Q: The target is UPF0102 protein P261_01676 from Eubacteriales: MDRRQLGACYEQAVAIYLSKIGYQILCMNYTCYFGEIDIIAKEGDELVFIEVKYRSSRSYGDPAEAVTKRKQQKIYLCANHYMKAHRLVDIPCRFDVVAVCKEQIRIIRNAFGGL

The starting nanobody, numbered sequentially along its chain, is: QVQLVESGGGLVQAGDSLRLSCAASGRTFSRYAMAWFRQAPGKEREFVAAINNRGDISYYADSVRGRFTISKDNAKNTVNLRMNSLKSEDTAIYYCAARDASRATDLLAPSGYSYWGQGTQVTVSS

The two are predicted to dock like this:
Amino acid sequence: MDRRQLGACYEQAVAIYLSKIGYQILCMNYTCYFGEIDIIAKEGDELVFIEVKYRSSRSYGDPAEAVTKRKQQKIYLCANHYMKAHRLVDIPCRFDVVAVCKEQIRIIRNAFGGL
Amino acid sequence: QVQLVESGGGLVQAGDSLRLSCAASGRTFSRYAMAWFRQAPGKEREFVAAINNRGDISYYADSVRGRFTISKDNAKNTVNLRMNSLKSEDTAIYYCAARDASRATDLLAPSGYSYWGQGTQVTVSS
Repeated sequence: MDRRQLGACYEQAVAIYLSKIGYQILCMNYTCYFGEIDIIAKEGDELVFIEVKYRSSRSYGDPAEAVTKRKQQKIYLCANHYMKAHRLVDIPCRFDVVAVCKEQIRIIRNAFGGL
Repeated sequence: QVQLVESGGGLVQAGDSLRLSCAASGRTFSRYAMAWFRQAPGKEREFVAAINNRGDISYYADSVRGRFTISKDNAKNTVNLRMNSLKSEDTAIYYCAARDASRATDLLAPSGYSYWGQGTQVTVSS
């Protein structure tokens, strides 16, 4: 299984898990000029932009710290592109990281701030 | 609500540096994402730079990238714009703007910001 297929498998597994725990999945692999967002969803009233991080082994680092400042900037801009395209104004939003290690999924809510 | 007051504008020569400051008063400055916009005579207000509420992620218009630096000091309730290598095309009124970082918006458009300062004039002579 190549890396693209492996990445798609993990993202699909995360989406299924999030749906089971009450997230409403809105979009997978949203791409725009600025970058891409792995998963866009709602949890309650909040619009949630999600970066999925896979780790082949346990690590000491915070999964949120594994998302570089440059990647965060791209996610911010791409999220604003999505919100503009869907006429989403003045709604609560946040940025989550979902860390996958082996078969364990960990959600880090509000992993980084928005622009 | 928050009130914003810019300072530090003036007349400088091309190649000079200038630092703009935006002082905020009101509730919970640390909740706001901040931006600088500018408006040259006869033109629309255009995006210059933005910084997130935590002060650790910024974004710049292509025309100023590498020359301007935005920074946010939540302890002092200020946002600064350090402008290096100024050019005549940087001549404009510069506006500080704020928005609630937890709300969806178009961060590159003036309509995405709820609070504005009065502006400070920057004039770059050649």

A: All structures here, and all verdicts on whether binding strengthens, weakens or holds, are computed rather than measured.

Q: What does Arg103Tyr, in the binder's CDR3 loop, do?

A: It underperforms the starting design in silico. Neither version has a reliably modelled binding position, so contacts cannot explain why. The start remains the incumbent, the best design so far.

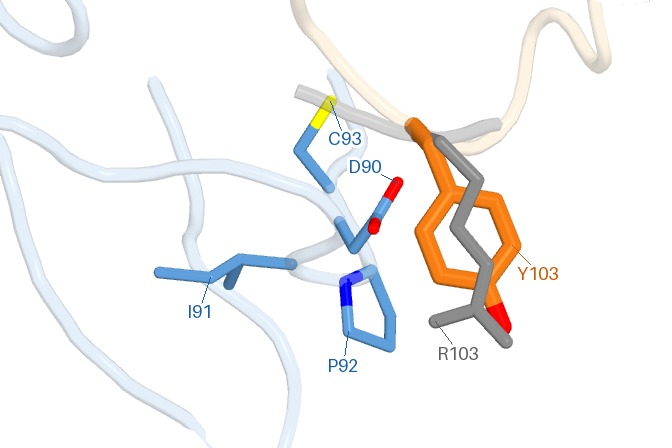
Arg103Tyr, with the old side chain gray, the new one orange, and target Asp90, Ile91, Pro92 and Cys93 blue. Here and below, any dashes link polar atoms that lie close in one sampled model; the discussion ignores those that don't recur across predictions.

Q: And Asp106Glu, in the same loop?

A: This replacement is computed to be unfavorable and is dropped. It keeps the negative charge on a longer side chain, but the complex remains too uncertain to interpret.

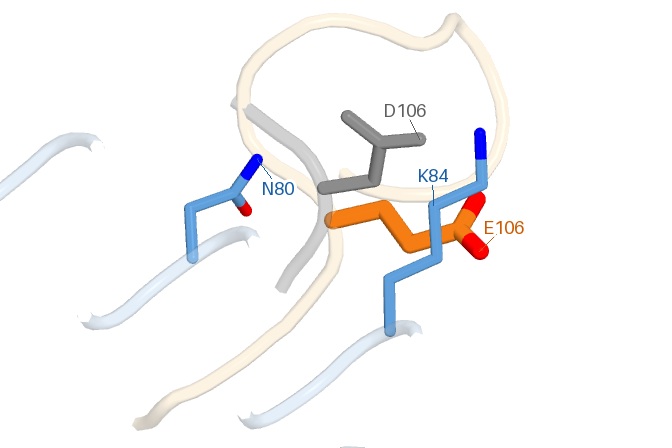
Asp106Glu with target Asn80 and Lys84.

Q: How does Asn52Leu fare in CDR2?

A: It underperforms in silico. A polar amide gives way to a hydrophobic group, again with no dependable structure to consult.

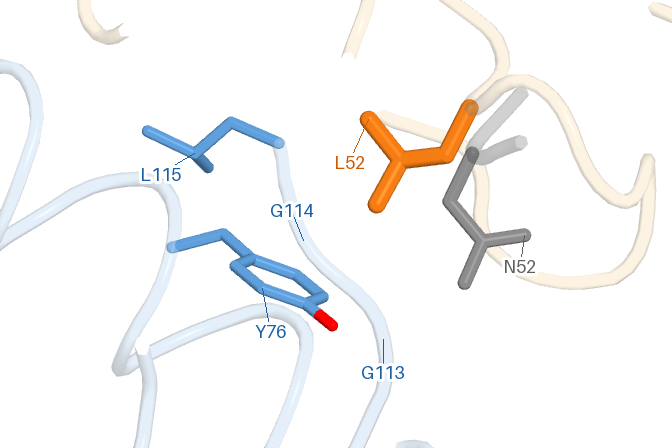
Asn52Leu with target Tyr76, Gly113, Gly114 and Leu115.

Q: What about Leu107Asp in CDR3?

A: The computed effect is unfavorable, so leucine stays. Aspartate puts charge where a hydrophobic side chain was, but neither design has trustworthy contacts.

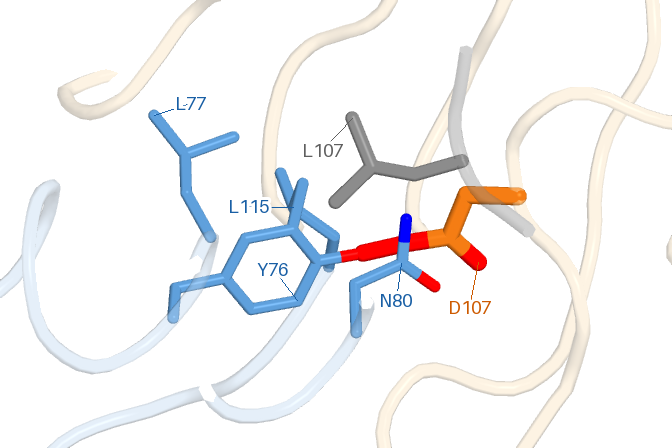
Leu107Asp with target Tyr76, Leu77, Asn80 and Leu115.

Q: What happens with Asn52Phe?

A: It also underperforms the start in silico, with its placement unresolved. Neither hydrophobic replacement helps at this CDR2 position, which may reflect a preference for a small polar residue.

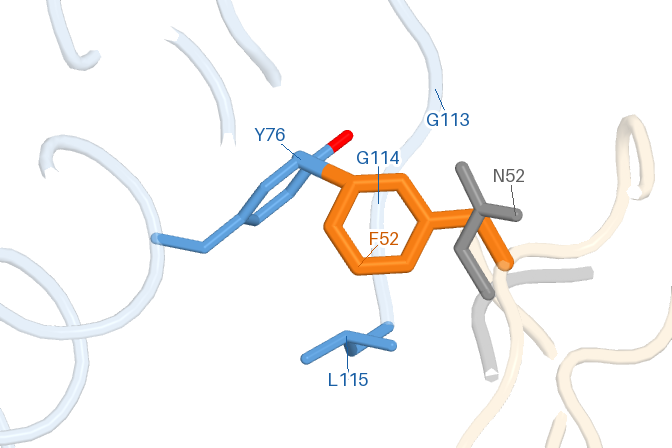
Asn52Phe with target Tyr76, Gly113, Gly114 and Leu115.

Q: And Ala104Leu, in CDR3?

A: It outperforms the start in silico and becomes the incumbent. The complex is now modelled with confidence. Leucine nestles against target Phe49, Tyr76, Ala79, Met83, Ile91 and Cys93, while its backbone hydrogen-bonds to the backbones of target Asp90 and Ile91. It plausibly anchors the loop in a largely hydrophobic pocket that alanine is too small to fill.

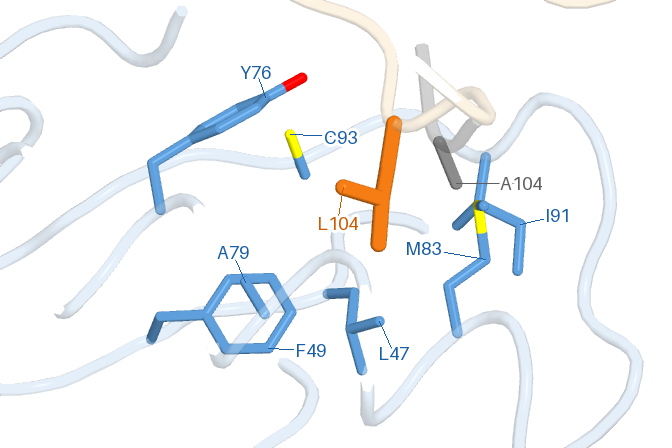
Ala104Leu with target Leu47, Phe49, Tyr76, Ala79, Met83, Ile91 and Cys93.

Q: What does Arg103Ile do next door?

A: It underperforms the incumbent by a wide margin in silico. The binder's arginine forms a salt bridge with target Asp90, hydrogen-bonds to that residue's backbone, and lies against it and its neighbours Ile91 and Pro92. Isoleucine's side chain can make neither polar interaction, which may be why the binder no longer docks reliably.

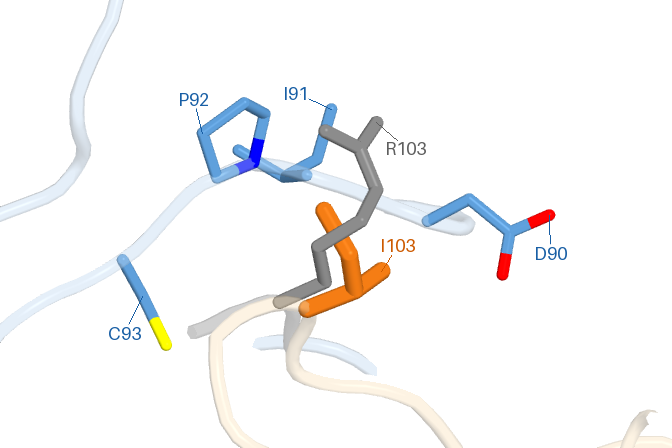
Arg103Ile with target Asp90, Ile91, Pro92 and Cys93.

Q: How does Leu107Phe turn out?

A: This step is computed to be strongly favorable and is carried forward with Ala104Leu. Leucine touches target Tyr76, Asn80 and Leu115. Phenylalanine keeps those contacts and adds target Leu77, though a backbone hydrogen bond to Asn80 disappears.

CDR2 also gains hydrogen bonds: binder Asn52 to target Tyr76, binder Asn53 to target Gly114 through both backbones, and binder Arg54 to the backbone of target Ala111. The broad ring may fit the target helix better and help seat both loops.

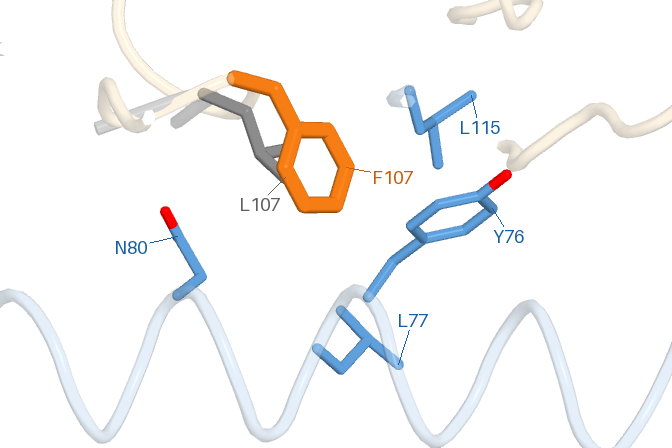
Leu107Phe with target Tyr76, Leu77, Asn80 and Leu115.

Q: What about Tyr59Arg in CDR2?

A: It is computed to be strongly unfavorable, so tyrosine stays. Its ring rests on target Leu77, whereas arginine leaves the whole complex uncertain. A flexible, charged side chain probably suits that hydrophobic neighbour poorly.

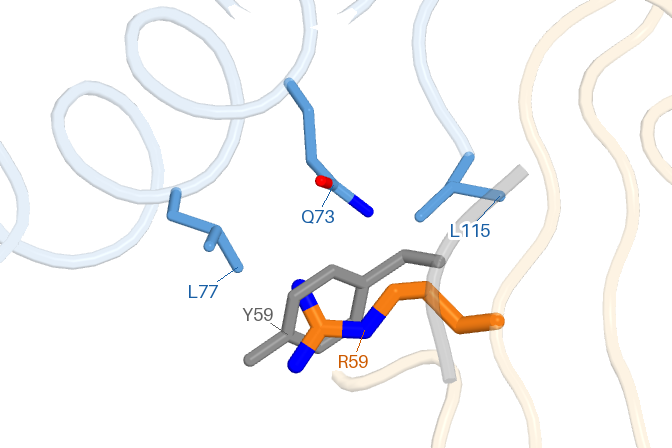
Tyr59Arg with target Gln73, Leu77 and Leu115.

Q: And Leu104Tyr, back in CDR3?

A: Tyrosine underperforms in silico and is not kept. It preserves the backbone bonds and contacts with target Met83 and Cys93, and adds a hydrogen bond to target Asn80, but stops packing against target Phe49, Ala79 and Ile91. Binder Arg103 and Asp106 also lose their contacts with target Ile91 and Met83, respectively. The pocket seems to fit leucine better than a long ring with a polar tip.

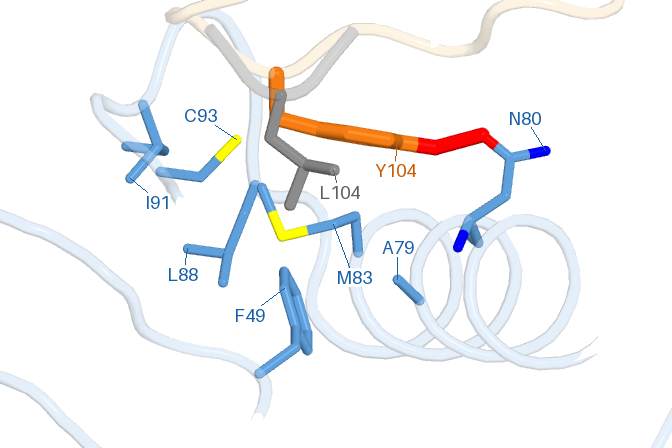
Leu104Tyr with target Phe49, Ala79, Asn80, Met83, Leu88, Ile91 and Cys93.

Q: What comes of Arg99Gly, earlier in that loop?

A: It underperforms severely in silico, and the incumbent stands. Arginine hydrogen-bonds to the backbone of target Leu115, and with glycine no convincing binding arrangement emerges. Losing that bond, loosening the loop, or both could be responsible.

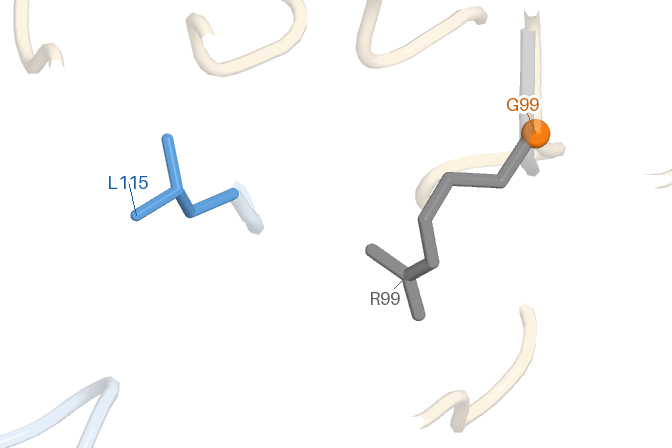
Arg99Gly, laid onto the earlier design's pose, with target Leu115.

Q: How does Asp106Gln compare?

A: The computed result is highly unfavorable, so aspartate remains. It hydrogen-bonds to target Asn80 and forms a salt bridge with target Lys84. Neutral glutamine loses both while still touching target Met83 and Lys84.

Elsewhere, backbone bonds from binder Asn53 to target Gly114 and binder Leu104 to target Asp90 vanish, as does binder Ala101's contact with Gly114. Since glutamate also falls short in the starting design, length may matter as well as charge.

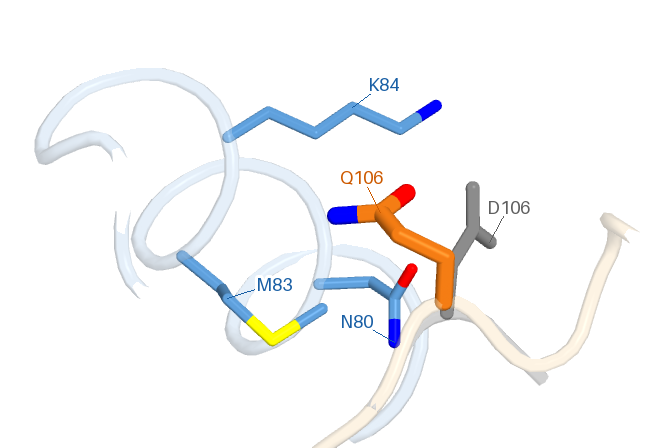
Asp106Gln with target Asn80, Met83 and Lys84.

Q: What about Ser102Leu, also in CDR3?

A: It is computed to be about neutral, and serine stays. Both residues pair with target Cys93 through a hydrogen bond between backbones, which probably depends little on the side chain.

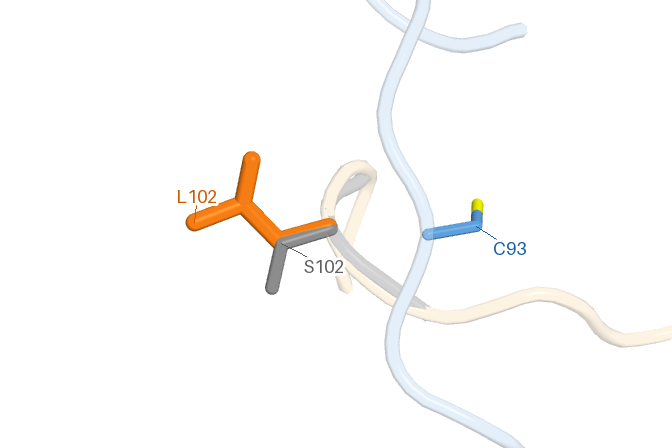
Ser102Leu with target Cys93.

Q: And Ile57Phe in CDR2?

A: It outperforms the incumbent in silico and takes its place. Isoleucine contacts target Lys69, Gln72 and Tyr76, and phenylalanine extends that footprint to target Gln73 and Leu115. The wider coverage appears to outweigh a lost hydrogen bond from binder Ser58's backbone to target Gln73.

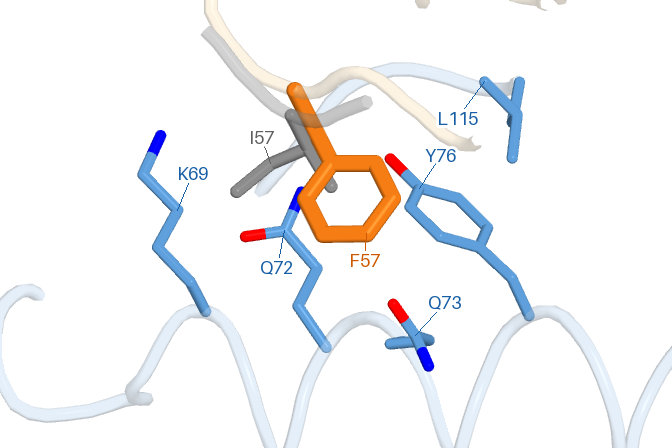
Ile57Phe with target Lys69, Gln72, Gln73, Tyr76 and Leu115.

Q: What does Phe57His then do?

A: It roughly ties in silico, so phenylalanine is retained. Histidine keeps the helix contacts but loses target Leu115. This suggests that a flat ring along the helix matters more than reaching that leucine.

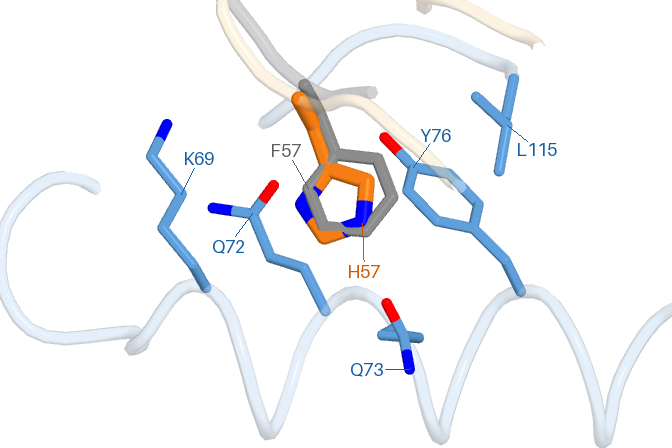
Phe57His with target Lys69, Gln72, Gln73, Tyr76 and Leu115.

Q: How about the neighbouring Asp56Asn?

A: Predicted binding is essentially unchanged, and the replacement is not adopted. Either residue hydrogen-bonds to target Lys69 through its own backbone, so the negative charge seems dispensable despite the nearby lysine.

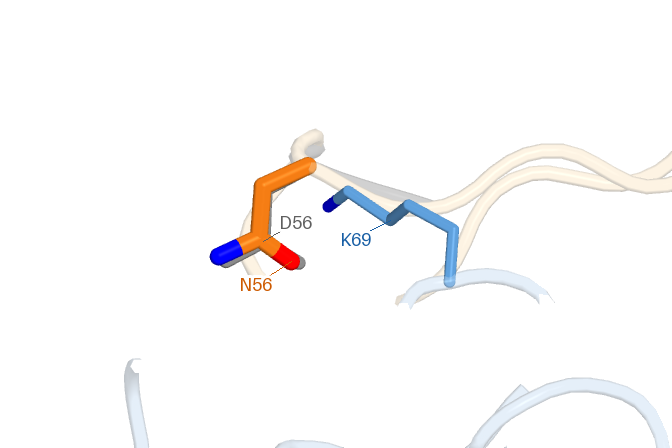
Asp56Asn with target Lys69.

Q: What happens with Arg103Thr in CDR3?

A: This step is computed to be unfavorable, and arginine stays. Threonine still touches target Asp90 and Ile91 but gives up the salt bridge, the hydrogen bond and the contact with target Pro92.

Nearby packing shifts too. Binder Leu104 trades target Ile91 for Ala79, binder Phe107 picks up target Leu77, and binder Thr105 and Asp106 lose target Asp90 and Met83, respectively. Together with the tyrosine and isoleucine results, this points to a need for arginine's reach and charge.

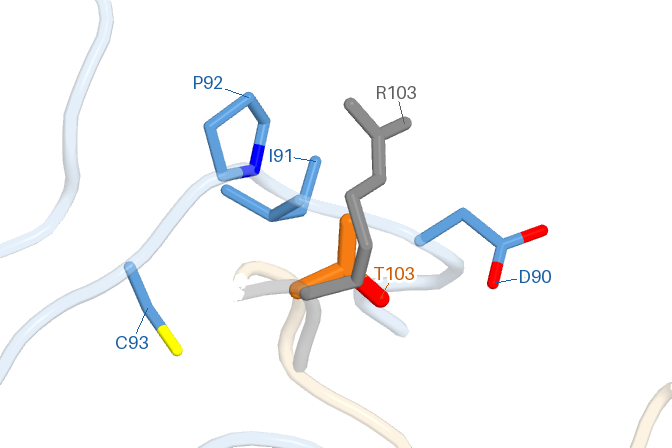
Arg103Thr with target Asp90, Ile91, Pro92 and Cys93.

Q: And Ser102Asp?

A: It performs about level with the incumbent in silico and is left out. The backbone bond to target Cys93 persists, as it does with leucine, again suggesting a tolerant position.

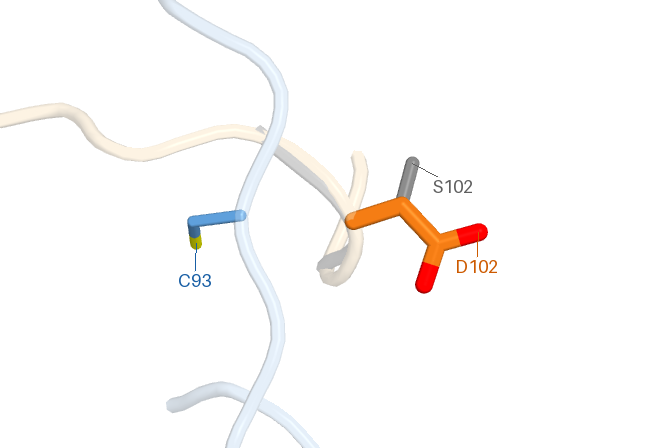
Ser102Asp with target Cys93.

Q: Which design is best overall?

A: The one carrying Ile57Phe, Ala104Leu and Leu107Phe, which far outperforms the start in silico and has a confidently modelled interface: QVQLVESGGGLVQAGDSLRLSCAASGRTFSRYAMAWFRQAPGKEREFVAAINNRGDFSYYADSVRGRFTISKDNAKNTVNLRMNSLKSEDTAIYYCAARDASRLTDFLAPSGYSYWGQGTQVTVSS

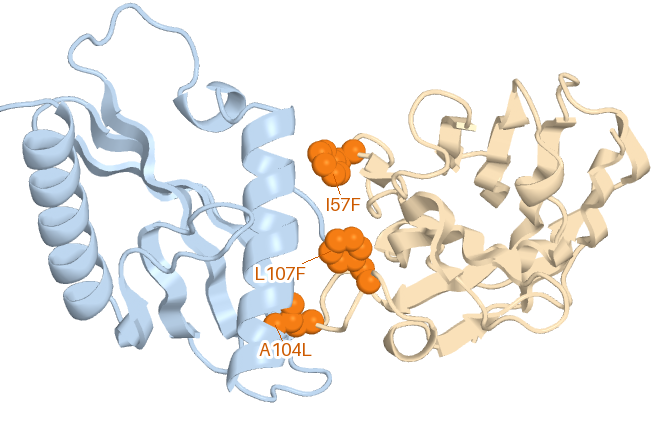
The whole final complex, with the target pale blue, the binder pale orange, and side chains that differ from the start as orange spheres.

Q: What does this target want from a binder?

A: The predictions favor well-fitted hydrophobic side chains surrounded by specific polar contacts. In CDR3, that means leucine at 104 for the pocket around target Phe49, Met83, Ile91 and Cys93, and phenylalanine at 107 against target Tyr76, Asn80 and Leu115. Binder Arg103 and Asp106 complement the charges of target Asp90 and Lys84, while binder Arg99 holds the backbone of target Leu115.

In CDR2, they favor a ring at 57, either phenylalanine or histidine, along with tyrosine at 59 beside target Leu77 and asparagine at 52 to bond with target Tyr76. Binder positions 56 and 102 interact through their backbones and tolerate the replacements tried.

The predictions argue against replacing Arg99, Arg103 or Asp106, and against placing bulky hydrophobic residues at 52, arginine at 59, alanine or tyrosine at 104, or aspartate at 107 in the binder.